# Reshaping an antibody against a bacterial carboxymuconolactone decarboxylase-like protein

The target is a bacterial protein with a carboxymuconolactone decarboxylase-like domain. The site is mostly helical and rich in acidic residues, with arginines and small nonpolar side chains among them.

Target sequence: MQRFTEAVEAQGLERSLVELVKIRASQVNGCAYCIDMHVLDAEAYGESHQRMHALAAWRETPFFTARERAALAYAEAATRLDHDEIDATLAVAQDHFTEDELVRLAWVVAMINTWNRVAISARATPGHHTPRARS

Starting antibody Fv: VH: EVQLQQSGVELVRAGSSVKMSCKASGYDFTKYSMNWVKQRPGQGLEWIGYNDIKDDEVTYNEKFKGKTTLTVDKSSNTAYMQLRSLTSEDSAVYFCARGPKSSRIQIFRYWGQGTTLTVSS VL: DIQMTQIPSSLSASLGDRVSISCRASQDIKKHLNWYQQKPDGTIKLLIYFAKLLFSGVPSRFSGSGSGTDYSLTISNLEQEDIATYFCQQSRSKPLTFGGGTKLEIK

Here is the predicted structure of the unmutated complex.
């Protein structure tokens, strides 16, 4: 799983976007372990506390770019597996992402949802993550 | 930046035909649909139809079949709408609007400025 | 064809007011509902897609809600630039259809 995750994320999407998407999906699923991990990773990449705290209400804020809003809208729809909302959010996202990037975004969302389920089922305890990619 | 630049004001006689244009820029013209919308003075909006430019397919609102012909020129990134057998009922502002790739989901993100057509008797 | 009924047809309000515009579909459109603004000069832009998703660059004082057959657009803290005609549009089935419009004036 870890090697597959790394291979999917090796190209394409900027890391800050990937972390925002992972945090938001984890919030929707209520995965404390994944929220802790990806908030710390986002912070290590320079993500602001303002944006992270507002992420649960991102629709109501001007803090996110059109590209970020398109990805967040898709991530929520795909996490809930709402087919009609998935179609609508992808229709908008195609202006902000290449076809290759949309495939990668879909995999990012699928992988974080997988980790959310594993961590929840395993009763994983948050608070032990140390971010790696600081350079 | 995405722009849809429509042709100018048209004043034409009843019974004739007219062809108006919508020139697209700032995006890959062949990856999106082009829709046409009619607005009569003081009235709402009516969807005329669209070109699926990638697949060279056209879908019409049944009300406008026989009245309109929607075409595209991929080399100039221009969509065209021809109206035939003009009557005063055709006097309106006509908009082009870009839809997404999917023909099932039509969200009109970008609109042209409109072409005003006046049909004289 | 899906009929879109938009109420009211015209609306007069004061700066700073909160207003709501209703849009009802003749059948369930499963949130495939968009809102557009037409300025007095005739230009049209997208405000909201899929009932509630605010389009980029649109002020957050605009919001959308609804499901099934009943939808609304709410504008909070009305500003002078909000003088416009507002249209809902369903994209659930062809032919695509619009509401009759709501003309908003500031008194």
């Amino acid at each position: 799983m870890q090697r597959f995750t790394e291979a999917v994320e090796a190209q394409g999407l900027e890391r800050s976007l990937v972390e925002l998407v992972k945090i938001r999906a984890s919030q929707v699923n209520g995965c404390a372990y994944c929220i802790d991990m990806h908030v710390l990773d986002a912070e290590a990449y320079g993500e602001s506390h303002q944006r992270m705290h507002a992420l649960a209400a991102w629709r109501e804020t001007p803090f996110f770019t059109a590209r970020e809003r398109a990805a967040l809208a898709y991530a929520e729809a795909a996490t809930r597996l709402d087919h009609d909302e998935i179609d609508a959010t992808l229709a908008v996202a195609q202006d902000h992402f290449t076809e290759d990037e949309l495939v990668r975004l879909a995999w990012v969302v699928a992988m974080i949802n997988t980790w959310n389920r594993v961590a929840i089922s395993a009763r994983a305890t948050p608070g032990h993550h140390t971010p790696r990619a600081r350079s | 930046e995405v722009q849809l630049q429509q042709s100018g004001v048209e004043l034409v006689r009843a019974g004739s035909s007219v062809k108006m244009s919508c020139k697209a820029s700032g995006y890959d013209f062949t990856k999106y649909s082009m829709n046409w919308v009619k607005q009569r003075p003081g009235q709402g909006l009516e969807w005329i139809g669209y070109n699926d430019i990638k697949d060279d397919e056209v879908t019409y609102n049944e009300k406008f079949k026989g009245k309109t012909t929607l075409t595209v020129d991929k080399s100039s990134n221009t969509a065209y709408m021809q109206l035939r057998s003009l009557t005063s009922e055709d006097s309106a502002v006509y908009f082009c609007a870009r839809g997404p790739k999917s023909s099932r989901i039509q969200i009109f993100r970008y609109w042209g400025q409109g072409t005003t057509l006046t049909v004289s008797s | 064809d899906i009929q879109m009924t938009q109420i009211p047809s015209s609306l007069s309000a004061s700066l700073g007011d909160r207003v709501s515009i209703s849009c009802r579909a003749s059948q369930d459109i499963k949130k495939h509902l968009n809102w557009y603004q037409q300025k007095p000069d005739g230009t049209i832009k997208l405000l909201i897609y899929f009932a509630k998703l605010l389009f980029s660059g649109v002020p957050s004082r605009f919001s959308g809600s609804g499901s099934g057959t009943d939808y609304s657009l709410t504008i909070s803290n009305l500003e002078q630039e909000d003088i416009a005609t507002y249209f809902c549009q369903q994209s659930r089935s062809k032919p695509l259809t619009f509401g009759g419009g709501t003309k908003l004036e500031i008194k």

Heavy- and light-chain residues carry the prefixes H: and L:, and target residues have none. Numbering is sequential along each chain. All structures and effects here come from computation, with nothing measured in the lab.

At the start, the heavy chain covers the stretch from D87 to E99, while the light chain reaches R59, D84, E85, A88 and V92. Each mutant is compared with the parent sequence, meaning the best design so far.

## H:Y110N + L:Y49V

This pair is predicted to be tolerated, and the parent stays. H:Y110 only grazes D95, so asparagine has little to give up. At framework position L:49, valine rests against V92 as tyrosine does, which may explain why the smaller side chain suffices here.

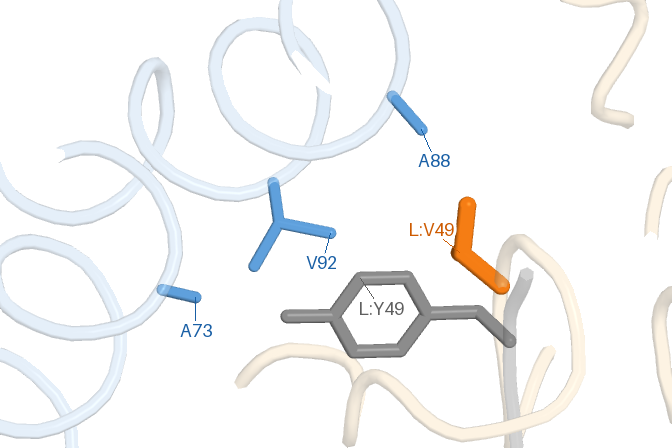
L:Y49V beside A73, A88 and V92, with the old side chain in gray, the new one in orange and target residues in blue. Here and below, any dashes link polar atoms that lie close in one sampled model; the text goes by what most predictions agree on, which may be fewer bonds.

## L:F50L + L:R92S

Together, these substitutions are predicted to weaken binding. In the parent, L:F50 lies across D84, E85 and A88, and L:R92 forms a salt bridge with D84. The mutant cannot be placed reliably on the target. Losing the flat ring, the positive charge or both could be responsible.

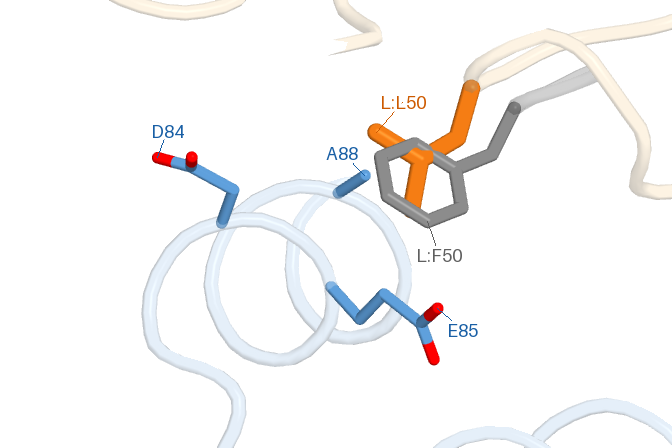
L:F50L with target residues D84, E85 and A88.

## H:S102G + H:Y110W

Predicted binding is essentially unchanged, so neither substitution is kept. H:S102 and H:Y110 merely brush Q94 and D95, respectively, and their replacements make no lasting contact. Both positions seem peripheral. The salt bridge from H:K101 to E99 also disappears, at no evident net cost.

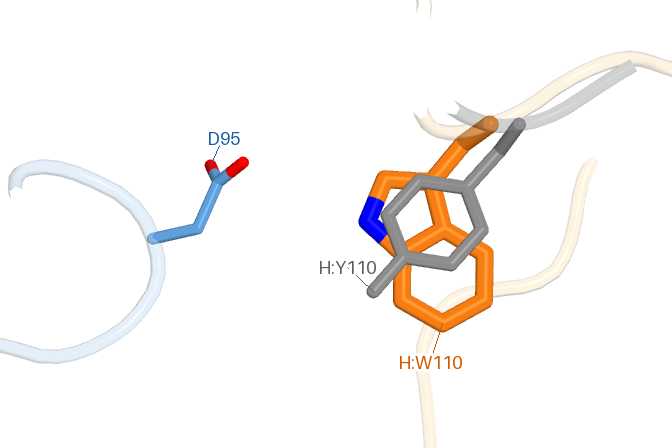
H:Y110W near target residue D95.

## H:Y32N + L:F50R

This mutant is a poorer predicted binder. H:Y32 normally packs against Q94 and D95, hydrogen-bonding to the backbone of Q94 and to D95. Asparagine may be too short for that role. Arginine at L:50 might seem suited to D84 and E85, but it sacrifices the ring covering A88. With no dependable model of the complex, both explanations remain guesses.

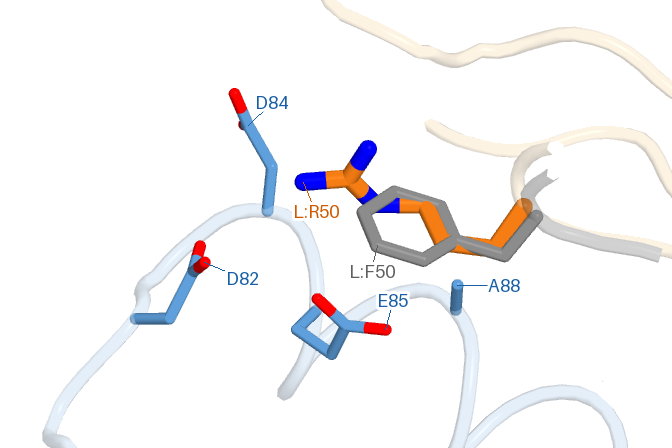
L:F50R with target residues D82, D84, E85 and A88.

## L:K52Y

This single substitution is predicted to strengthen binding greatly, and the mutant becomes the parent. L:K52 places a positive charge near the similarly charged R59. Tyrosine instead packs against R59 and E85 and hydrogen-bonds to R80 and E85.

The gain probably comes from removing repulsion and filling the space with a neutral ring, whose hydroxyl can both donate and accept hydrogen bonds. Even on an acidic surface, a lysine's immediate neighbors matter.

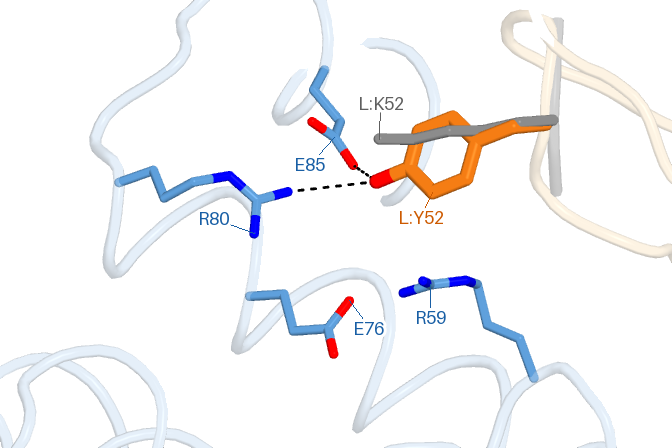
L:K52Y among target residues R59, E76, R80 and E85.

## H:R98I + L:L53Y

The combination is computed to be unfavorable. Tyrosine at L:53 extends leucine's contact with A73 to W58, R59, E85 and T89, and hydrogen-bonds to E85. Meanwhile, isoleucine at H:98 gives up the salt bridge to D95, and H:R109 loses its hold on H96. Those losses may outweigh the added packing, or the larger ring may itself fit poorly.

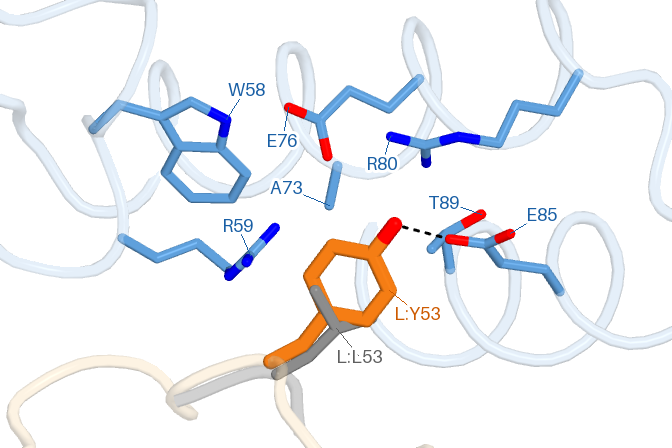
L:L53Y surrounded by W58, R59, A73, E76, R80, E85 and T89.

## H:R109L + L:H32K

These substitutions are predicted to improve binding, and both enter the parent. H:R109 has a salt bridge to D95 and hydrogen bonds to H96 and the V92 backbone. Leucine trades these for nonpolar packing against V92, which L:F55 now also touches. At L:32, lysine turns histidine's hydrogen bond with D84 into a salt bridge.

Both new side chains suit their partners, though their contributions cannot be separated. H:R98 remains available for D95, perhaps making H:R109 expendable.

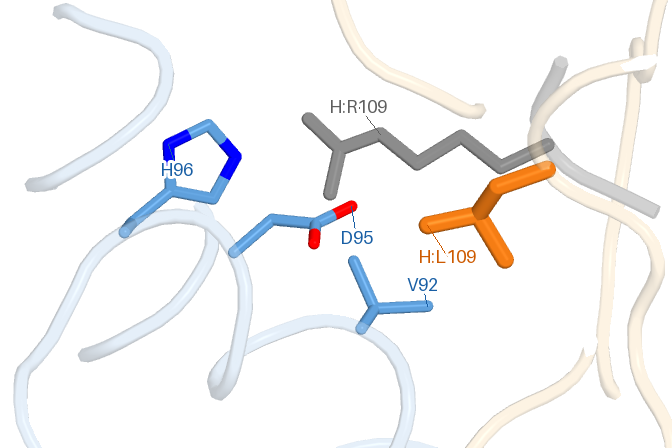
H:R109L beside target residues V92, D95 and H96.

## H:R98Y + H:R104H + H:Y110S + L:Y49N

This set is predicted to be highly damaging, and it yields no trustworthy binding pose. It removes the arginines that pair with D95 and D87, and puts polar asparagine where L:Y49 covers A88 and V92. Any of these could hurt. H:Y110S is a weaker suspect, given the earlier tolerance at that position.

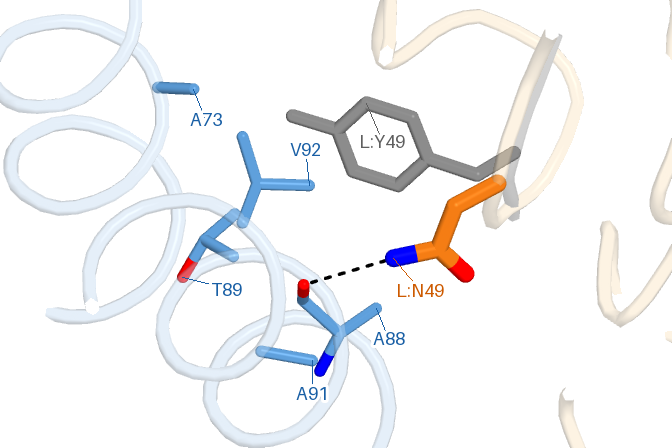
L:Y49N with target residues A73, A88, T89, A91 and V92.

## H:Y32L + L:Y49I + L:Y52N + L:L53D

Here the substitutions are predicted to impair binding severely. Leucine at H:32 touches A91 but loses the hydrogen bonds to Q94 and D95. Isoleucine at L:49 no longer holds A88 or V92, and asparagine at L:52 scarcely reaches R59, abandoning R80 and E85. Aspartate at L:53 gains a salt bridge to R59 but sits near the negative E85. Losing the tyrosines' contacts plausibly overwhelms that new pairing.

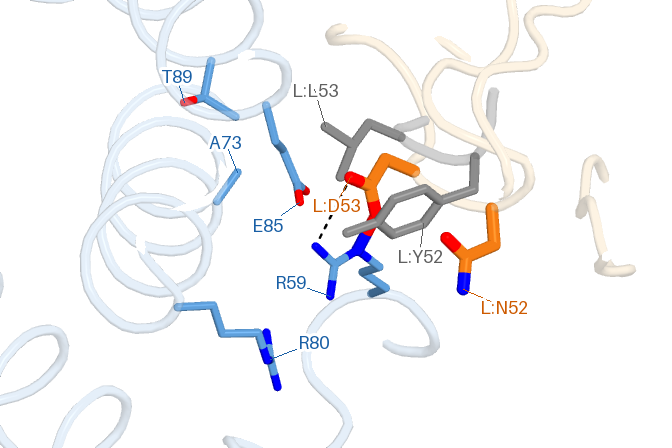
L:L53D + L:Y52N near R59, A73, R80, E85 and T89.

## H:I105G + L:L54I

The result is a poorer predicted binder. H:I105 packs against D87 and A88, which glycine cannot do, and H:K101 loses its bonds to Q94 and E99. Position L:54 just skims R69 with either side chain. Glycine is therefore the likelier cause, through lost packing or a looser CDR-H3 loop.

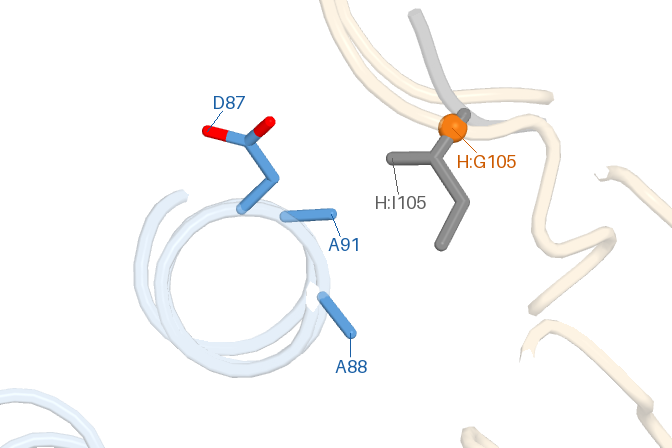
H:I105G with target residues D87, A88 and A91.

## H:S102N + H:Q106G

This pair is predicted to be advantageous and is carried forward. Neither position makes steady contact with the target, before or after. Elsewhere, H:K101 gains packing against Q94 and L:S56 hydrogen-bonds to H96, while H:Y32 and H:I105 lose some contacts. These shifts do not clearly explain the gain, though a change in CDR-H3 shape is possible.

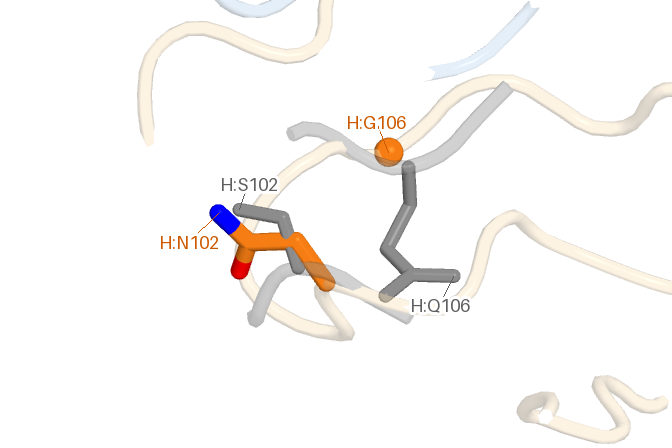
H:S102N + H:Q106G, with no target residue close enough to draw.

## H:I105E + L:F50Y

The two substitutions are predicted to weaken binding. Glutamate at H:105 still touches D87, but now places negative charge beside negative charge. Tyrosine at L:50 preserves phenylalanine's packing against D84, E85 and A88. Repulsion is the simpler explanation, although the added hydroxyl could also carry a cost.

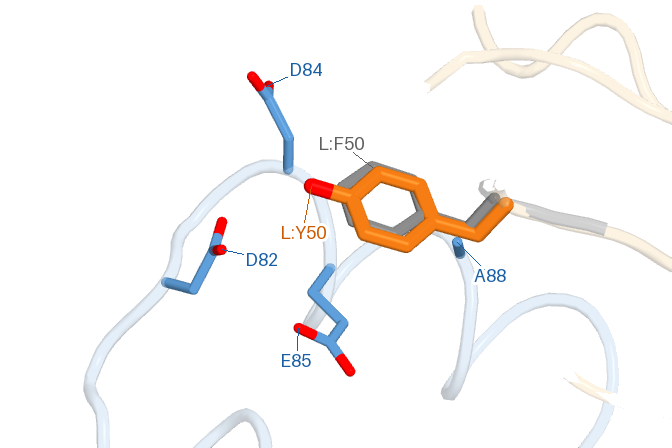
L:F50Y beside target residues D82, D84, E85 and A88.

## L:F50L + L:L53F

This mutant is a much poorer predicted binder. Leucine at L:50 keeps the same partners as phenylalanine. The new ring at L:53 presses against E85 and T89, which leucine only brushes, and neighboring L:Y52 loses its packing against R59 and E85. The changes may dislodge that valuable tyrosine, so extra contact at one position need not help the loop as a whole.

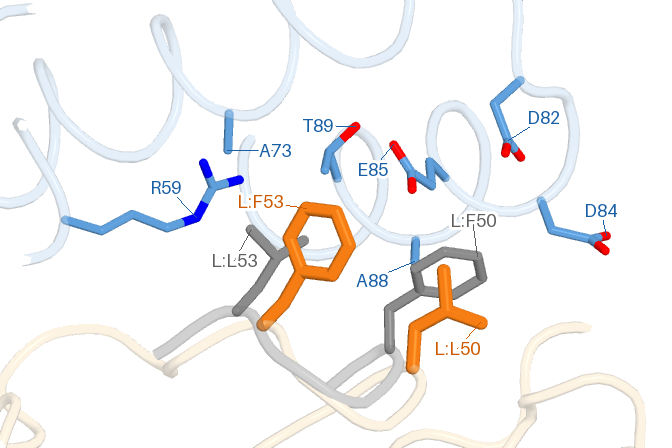
L:F50L + L:L53F with R59, A73, D82, D84, E85, A88 and T89.

## H:P100A + H:K101Q + H:I105V + H:I107M

These CDR-H3 substitutions are computed to be favorable, and all are kept. Alanine at H:100, valine at H:105 and methionine at H:107 maintain packing against A91, D87 and A88, respectively. Glutamine at H:101 stays against Q94 but loses the backbone hydrogen bond there and the salt bridge to E99.

Elsewhere, H:L109 packs against V92, L:Y49 against T89 and L:L53 against A73. The interface may settle more snugly, but no single substitution can take the credit.

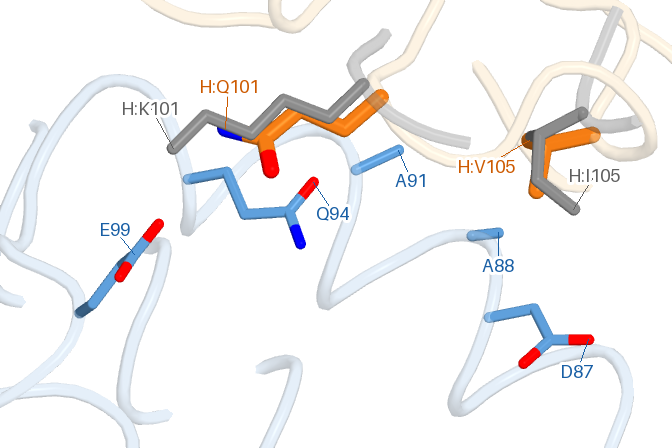
H:K101Q + H:I105V near D87, A88, A91, Q94 and E99.

## The resulting design

The best design combines L:K52Y + L:H32K + H:R109L + H:S102N + H:Q106G + H:P100A + H:K101Q + H:I105V + H:I107M. It is predicted to bind far better than the starting antibody, with a confidently modelled interface.

Final sequence: VH: EVQLQQSGVELVRAGSSVKMSCKASGYDFTKYSMNWVKQRPGQGLEWIGYNDIKDDEVTYNEKFKGKTTLTVDKSSNTAYMQLRSLTSEDSAVYFCARGAQNSRVGMFLYWGQGTTLTVSS VL: DIQMTQIPSSLSASLGDRVSISCRASQDIKKKLNWYQQKPDGTIKLLIYFAYLLFSGVPSRFSGSGSGTDYSLTISNLEQEDIATYFCQQSRSKPLTFGGGTKLEIK

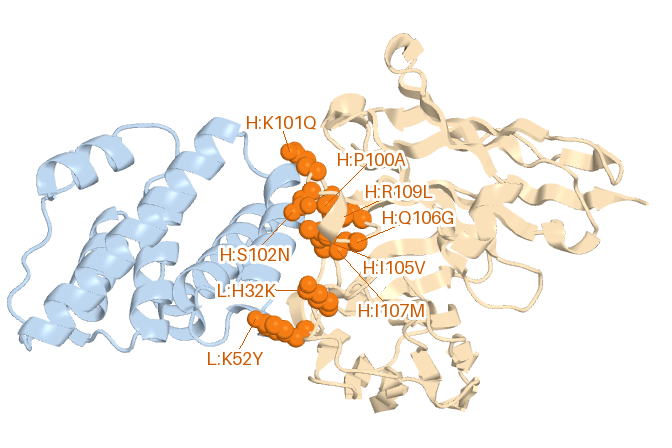
The final complex, with the target in pale blue, the binder in pale orange and side chains that differ from the start as orange spheres.

## What this target wants

The predictions most clearly favor tyrosine at L:52, against R59 and E85, the only substitution tested alone. They also favor a nonpolar center, with H:A100 on A91, H:M107 on A88, H:L109 and L:F55 on V92, and a modest hydrophobic side chain at H:105 against D87. L:Y49 spans A88, T89 and V92, though valine is tolerated there in the starting background.

Around this center, the modelled interface places positive side chains beside acids: H:R98 at D95, L:K30 and L:K32 at D84, and H:K31 at E99. H:Y32 adds hydrogen bonds to Q94 and D95.

Every mutant that replaces H:Y32, H:R98, L:F50 or L:L53 is a poorer predicted binder, although each also carries other substitutions. The predictions favor keeping those residues and avoiding lysine beside R59, glutamate beside D87, glycine at H:105 and bulky rings at L:53.